The starting design is a 112-residue nanobody, modelled against helices and a loop of ribosomal protein S7 from Eimeriidae.

Target sequence: MYSLNSLIYFLLIKKLIKSGIQQKSIMIKKQLLLLTKNNNILLYAILKLIIPITFKIKKIGNIIYQIPVIAHYYKSINLAIIWLIKAAKLKSFNKMSFIKALYLECYDVLKKQGVAYNYKQQYIKKALTNRIFIYLISLKK

Starting nanobody: EVQLVESGGGLVQAGGSLRLSCVASGITSDLDWMAWYRQPPGNERDWVATILGKAIHYADSVKGRFTVSRDNAKNTLYLQMNSLEPEDTATYYCWDFDRDIWGQGTLVTVSS

Backbone model:
Amino acid sequence: MYSLNSLIYFLLIKKLIKSGIQQKSIMIKKQLLLLTKNNNILLYAILKLIIPITFKIKKIGNIIYQIPVIAHYYKSINLAIIWLIKAAKLKSFNKMSFIKALYLECYDVLKKQGVAYNYKQQYIKKALTNRIFIYLISLKK
Amino acid sequence: EVQLVESGGGLVQAGGSLRLSCVASGITSDLDWMAWYRQPPGNERDWVATILGKAIHYADSVKGRFTVSRDNAKNTLYLQMNSLEPEDTATYYCWDFDRDIWGQGTLVTVSS
């Protein structure tokens, strides 16, 4: 439990640095630490968003295929975090702080609602549509 | 100076009910992001419930038995505790997330 929460905090901070959000708020880092230390909602939301699928790009002739494959555990967690950050950013432009938007988005995800959960649903739909191309992974040259 | 003061704790038999209050003083803006935590004797502080705007979220161990509410006119956060069990025995704290301040706590003892 503690190690998984610590991993999630670390991965979230890493992604926030990449997105440039951390530059404006030492407060956001403190609030995120307090959230992950004192509450499991972020962990439960991420677990609800995890899906062990990613896409391998294969070009055959002039056609590019996105073929669903099994994703590593780390990649699945990372994608869930990306969806949460993206969804929270959309909520936060309405005069709500990013950390409050993130908390509310996590709550929506637990209810199988919200923007981040919709990103997961769209991703599943793409995987299902493209599953017919799985045989192309085995083709050589 | 902003202070949080919890009250309403006491001794109650298992299956009983208590209502805890957390009164904020010295504030100039509404309470928004608030939480209840509890510390059982000899253990670490555990999360109980959080309220942010209209959203309320509960720990699994209290869901269905505890209810959080807020009275903005009185700057007071409430915790209604029903169907109390001996494992609910703890010192209960309120926390203001935005201001990062804690109350001093109120003791709840549930006897079997």

Every structure here is a prediction, and every binding outcome is computed from those structures rather than measured. Numbering runs sequentially along each chain, not by an antibody scheme.

The binder's W33, T50 and L52 gather around target Y103, while its A55, I56 and H57 meet target Y107. Binder D32 and D98 form salt bridges with target K100, and binder D100 with target K30. In CDR3, W95 rests on target L34 and F97 on target Q31. Framework residues Y37 and W47 lie against the target's loop at N38.

## Positions 33 and 56

What happens with W to M at position 33 and I to L at position 56? Predicted affinity falls sharply. The tryptophan covers target I99, K100 and Y103, and a flexible methionine may replace that broad ring poorly. The mutant cannot be placed reliably, however, and either substitution could be responsible.

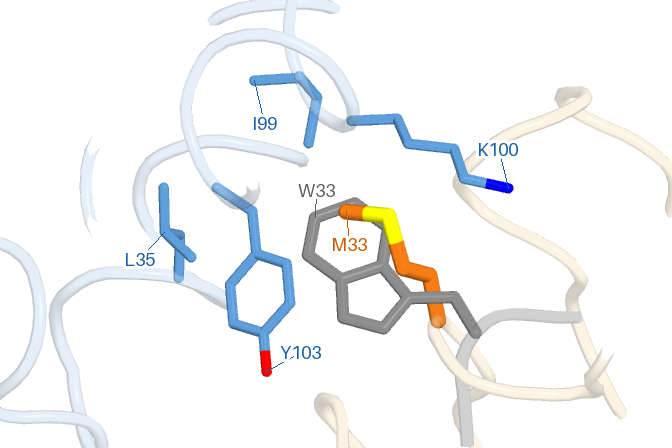
W to M at position 33, with the old side chain gray, the new one orange, and target L35, I99, K100 and Y103 blue. Only one of the repeated predictions is pictured each time, with dashes for its possible hydrogen bonds; the discussion ignores those that don't recur across predictions.

## Position 55

What about A to G at position 55? Computed binding goes down steeply, leaving no dependable bound structure. Glycine lacks the methyl group that alanine sets against target Y107, and it may also loosen the CDR2 backbone.

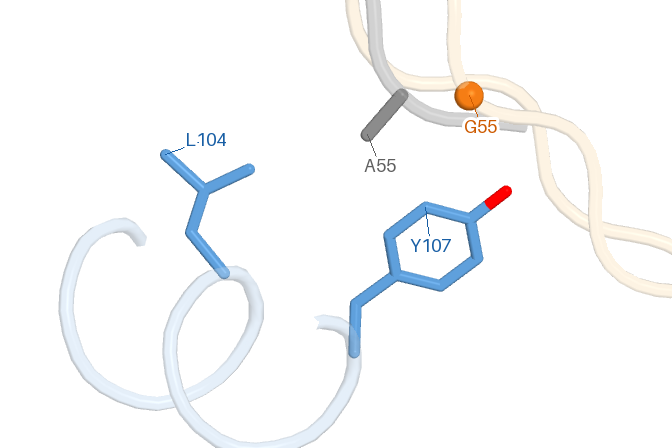
A to G at position 55, beside target L104 and Y107.

## Positions 33 and 55

How do W to Y at position 33 and A to W at position 55 fare? The mutant underperforms badly in silico. The original residues touch the target's I99, K100, Y103 and Y107, but where their replacements sit is too uncertain to explain the loss.

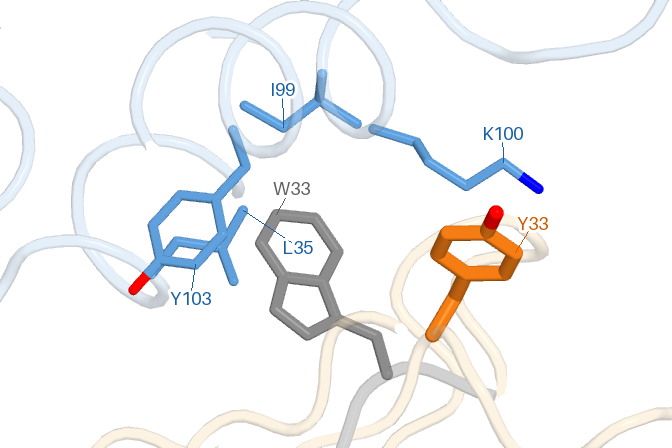
W to Y at position 33, among target L35, I99, K100 and Y103.

## Positions 52 and 100

What follows from L to M at position 52 and D to E at position 100? Predicted affinity is far lower, and no convincing complex emerges. The leucine lies across target K100, Y103 and L104, and the aspartate pairs with target K30. Both substitutions preserve chemical class, so shape or reach may matter.

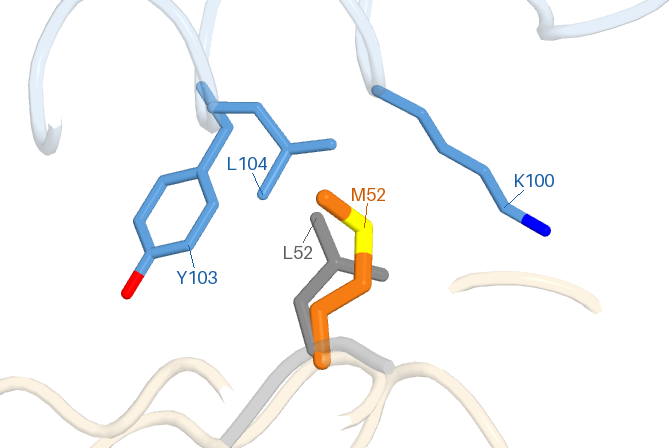
L to M at position 52, near target K100, Y103 and L104.

## Position 55 again

What does A to W at position 55 do alone? Computed binding is about unchanged, and the starting design remains the incumbent. The side chain leaves target Y107 for M96 and L104, while binder I56 loses its backbone hydrogen bond to target Y107. Gain and loss plausibly cancel.

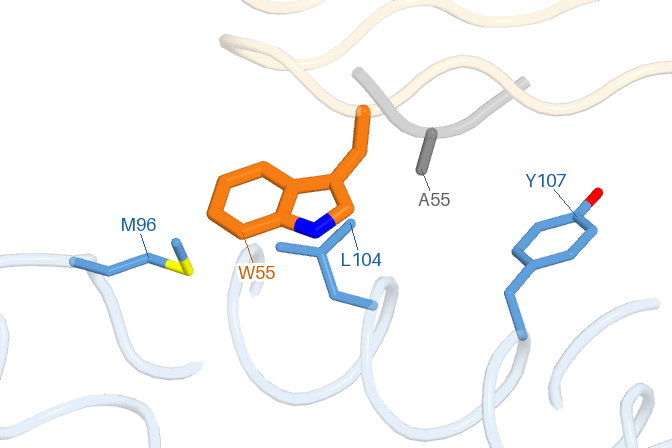
A to W at position 55, with target M96, L104 and Y107.

## Positions 50 and 98

And T to Q at position 50 with D to Q at position 98? The pair is expected to hurt greatly, and the binder's placement becomes uncertain. A neutral glutamine cannot keep the salt bridge to target K100, and the other glutamine may crowd target Y103 where threonine fits.

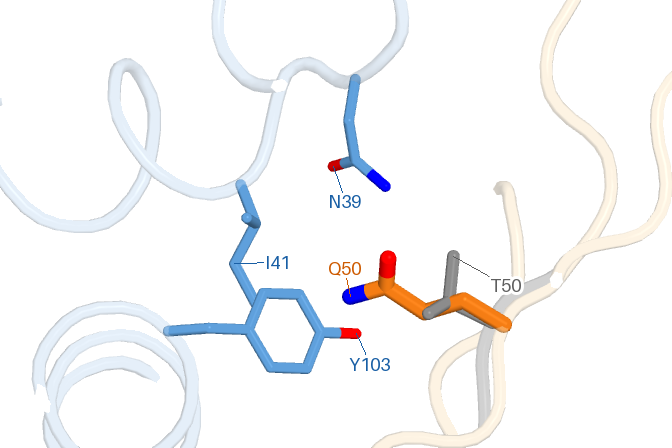
T to Q at position 50, laid onto the earlier design's pose beside target N39, I41 and Y103.

## Positions 33 and 56 again

What comes of W to F at position 33 and I to A at position 56? Predicted affinity falls. Phenylalanine keeps target K100 and Y103 but trades I99 for L35, and binder F97 takes up target I99. Position 56 loses its backbone hydrogen bond and only grazes target Y107, a possible cause that this pairing cannot isolate.

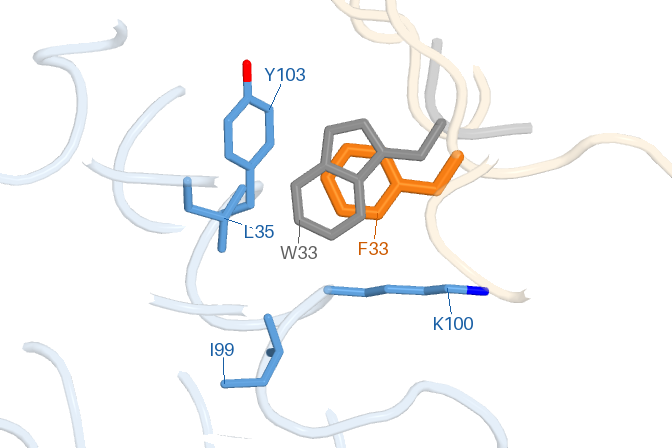
W to F at position 33, among target L35, I99, K100 and Y103.

## Position 95

How does W to Y at position 95 compare? It outperforms the start in silico and becomes the incumbent. Tyrosine still rests on target L34, now joined by binder Y37 and W102, and binder D60 gains a hydrogen bond to target Y44. The smaller ring may let its neighbours close in, outweighing the lost contact of binder Y37 with target N38 and the lost backbone bond of binder I56 to target Y107.

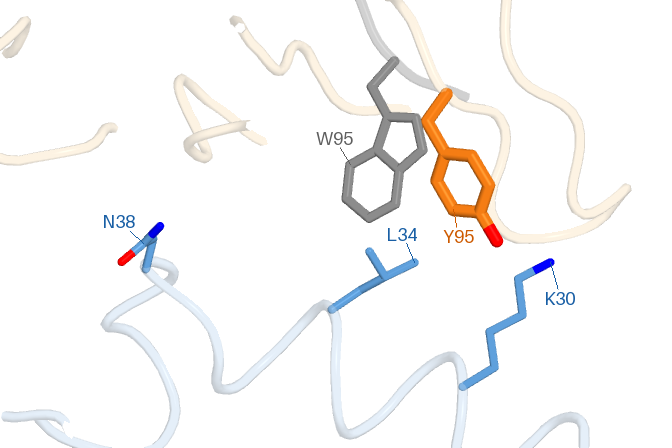
W to Y at position 95, near target K30, L34 and N38.

## Positions 52 and 98

On this background, what do L to V at position 52 and D to G at position 98 bring? Computed binding goes down. Valine keeps leucine's partners, target K100, Y103 and L104, whereas glycine gives up the salt bridge to target K100. That seems the likelier cost, and new contacts from binder H57 to target Y107 and binder Y95 to target Q31 do not compensate.

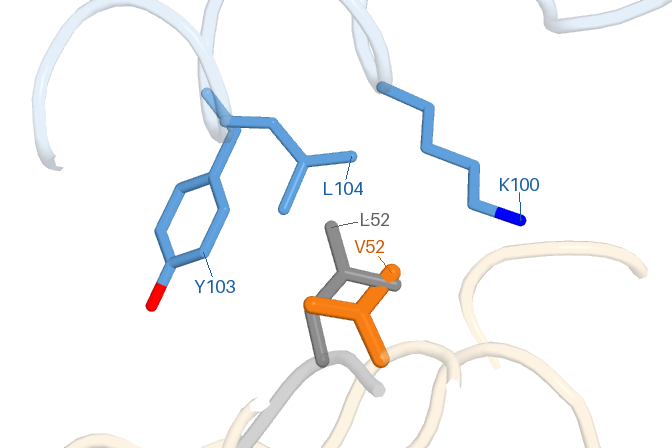
L to V at position 52, against target K100, Y103 and L104.

## Position 33

What about W to V at position 33? Predicted affinity falls a long way, with no trustworthy docking. The incumbent's ring spans target L35, I99, K100 and Y103, a patch probably too wide for a short, branched side chain.

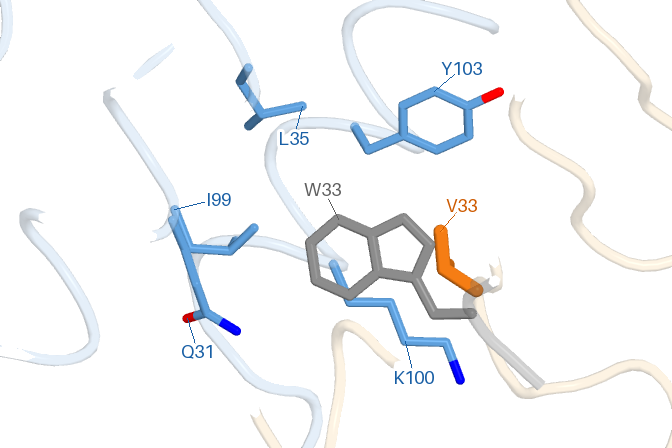
W to V at position 33, with target Q31, L35, I99, K100 and Y103.

## Positions 57 and 100

Where do H to Y at position 57 and D to I at position 100 lead? The mutant underperforms in silico. Tyrosine retains target I41 and L110 but loses N40. Isoleucine retains target M27 but loses the salt bridge to K30. Each site sheds a polar partner, and their shares cannot be separated.

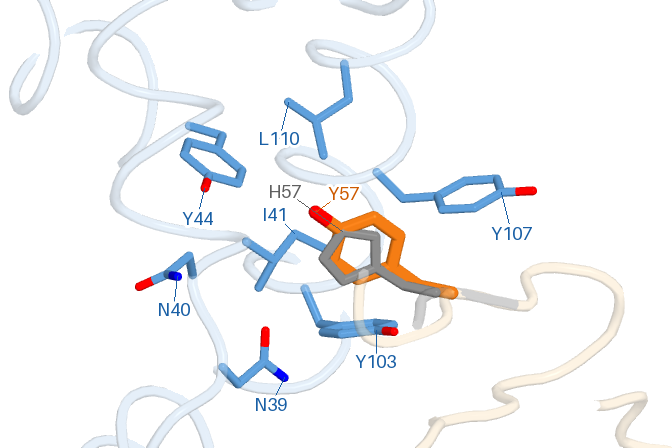
H to Y at position 57, with target residues including N40, I41 and L110.

## Positions 50 and 56

What is the effect of T to R at position 50 and I to W at position 56? Predicted affinity is much lower. The threonine sits against target Y103, and the isoleucine only brushes target Y107. The bulkier replacements may not fit, though no reliable structure is available to show it.

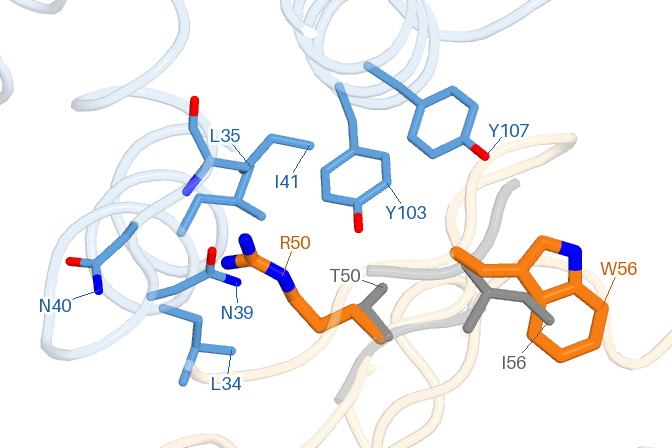
T to R at position 50 and I to W at position 56, laid onto the earlier design's pose near target I41, Y103 and Y107.

## Position 100

What does a charge reversal, D to R at position 100, do? Predicted affinity holds roughly steady, and the incumbent stays. Arginine keeps contact with target M27 while the salt bridge to target K30 disappears. That bridge therefore looks dispensable, at least with arginine in its place.

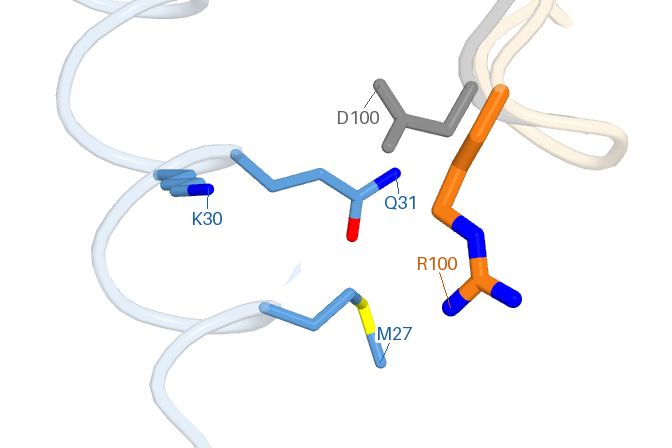
D to R at position 100, beside target M27, K30 and Q31.

## Positions 30 and 33

How about D to K at position 30 with W to F at position 33? Computed binding goes up, and both are carried forward. Position 30 has no lasting target contact before or after. Phenylalanine keeps target I99, K100 and Y103 while releasing L35. Binder T50 and A55 gain backbone hydrogen bonds to target Y103, and binder H57 a hydrogen bond to target N40. The smaller ring may let CDR2 settle, but the charge change could also contribute.

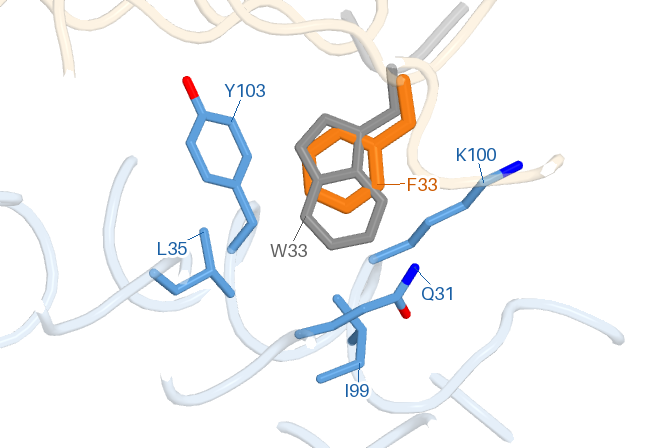
W to F at position 33, with target Q31, L35, I99, K100 and Y103.

## Position 98

What does D to K at position 98 do? It is expected to hurt severely, and the binder finds no credible placement. The aspartate pairs with target K100, so lysine presumably turns attraction into repulsion. This agrees with the losses in the mutants carrying glutamine or glycine here.

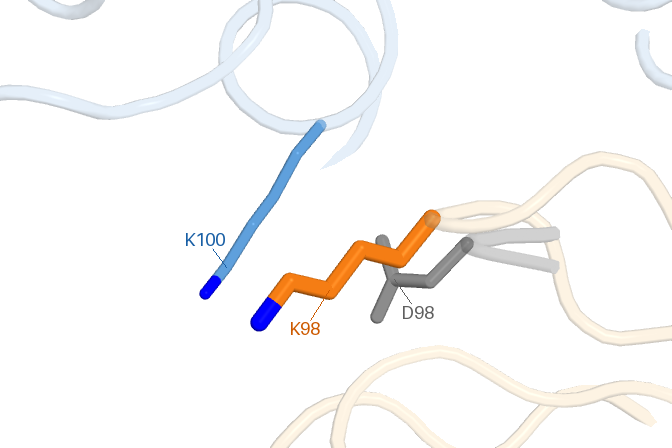
D to K at position 98, beside target K100.

## Position 95 again

What happens now with Y to W at position 95? Computed binding goes far down. Tryptophan still touches target L34 but lacks the hydrogen bond that the incumbent's tyrosine makes to target Q31. Binder F33, Y37 and E44 also lose contacts with target I99, L34 and K37 respectively, although binder F97 picks up target I99. The larger ring appears to disturb its surroundings.

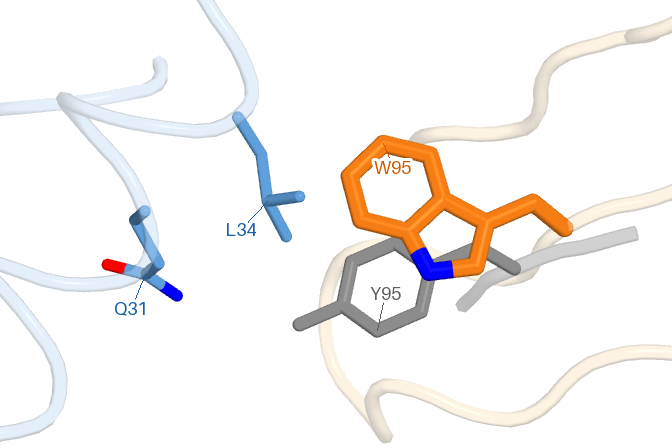
Y to W at position 95, near target Q31 and L34.

## Positions 55 and 57

How do A to W at position 55 and H to N at position 57 fare together? Predicted affinity rises, giving a new incumbent. Tryptophan lies against target Y107 and K111, while asparagine keeps target I41 and hydrogen-bonds to N39 instead of N40. Binder F33 reaches target L35, and binder R45 gains a backbone bond to target K37. The backbone bonds to target Y103 and the bond to target Y44 are lost. Since this tryptophan alone is neutral on the starting design, any benefit from it probably depends on context.

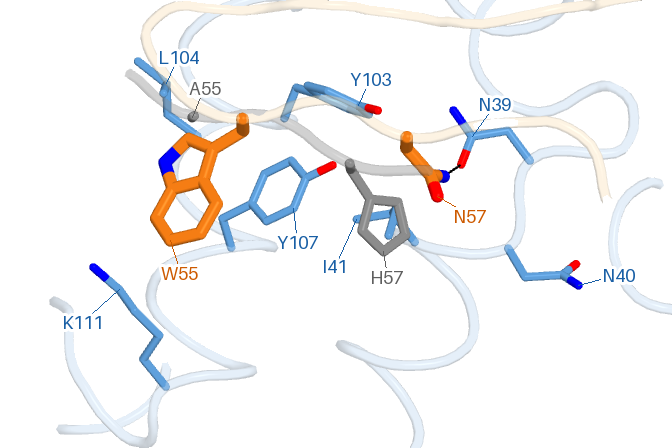
A to W at position 55 and H to N at position 57, with target residues including N39, I41, Y107 and K111.

## Positions 29 and 53

What of S to G at position 29 and G to K at position 53? Computed binding stays about level, so neither is kept. Position 29 remains without a stable target partner. The lysine newly touches target L104, apparently to little net effect.

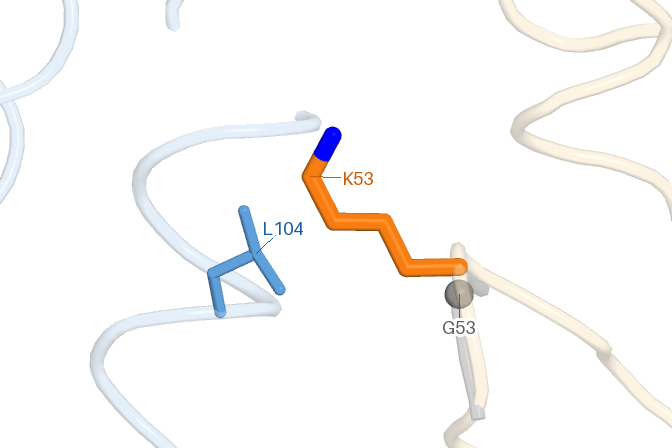
G to K at position 53, beside target L104.

## What does this target want?

The best design carries K30, F33, W55, N57 and Y95. Its interface is confidently modelled, and its predicted affinity is far higher than the start's.

Final nanobody: EVQLVESGGGLVQAGGSLRLSCVASGITSKLDFMAWYRQPPGNERDWVATILGKWINYADSVKGRFTVSRDNAKNTLYLQMNSLEPEDTATYYCYDFDRDIWGQGTLVTVSS

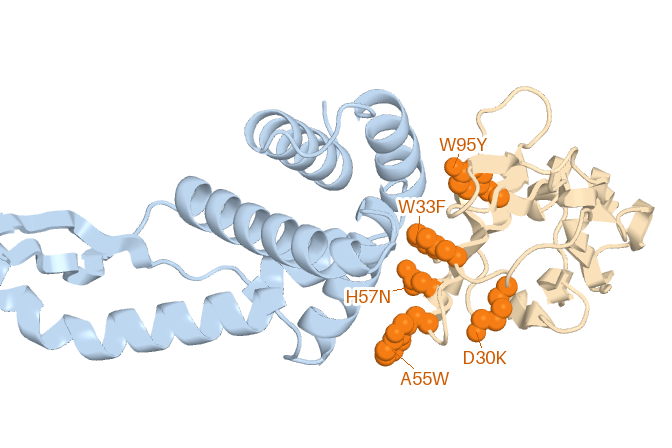
The whole final complex, with the target pale blue, the binder pale orange, and side chains that differ from the start as orange spheres.

The predictions favor well-sized aromatic rings at the binder's core: tyrosine rather than tryptophan at 95, against target L34 and Q31, and phenylalanine at 33, over target L35, I99, K100 and Y103. That phenylalanine gains only in company with lysine at binder position 30. They also favor keeping binder T50 and L52 around target Y103, and pairing binder W55, on target Y107 and K111, with binder N57, bonded to target N39.

Charge matters unevenly. Target K100 is best met by aspartate at binder position 98, alongside binder D32, whereas the salt bridge to target K30 appears optional. On the binder, the clearest things to avoid are lysine at 98, valine at 33, glycine at 55 and tryptophan at 95. Longer side chains at 50 also look unfavorable, though that evidence comes only from double substitutions.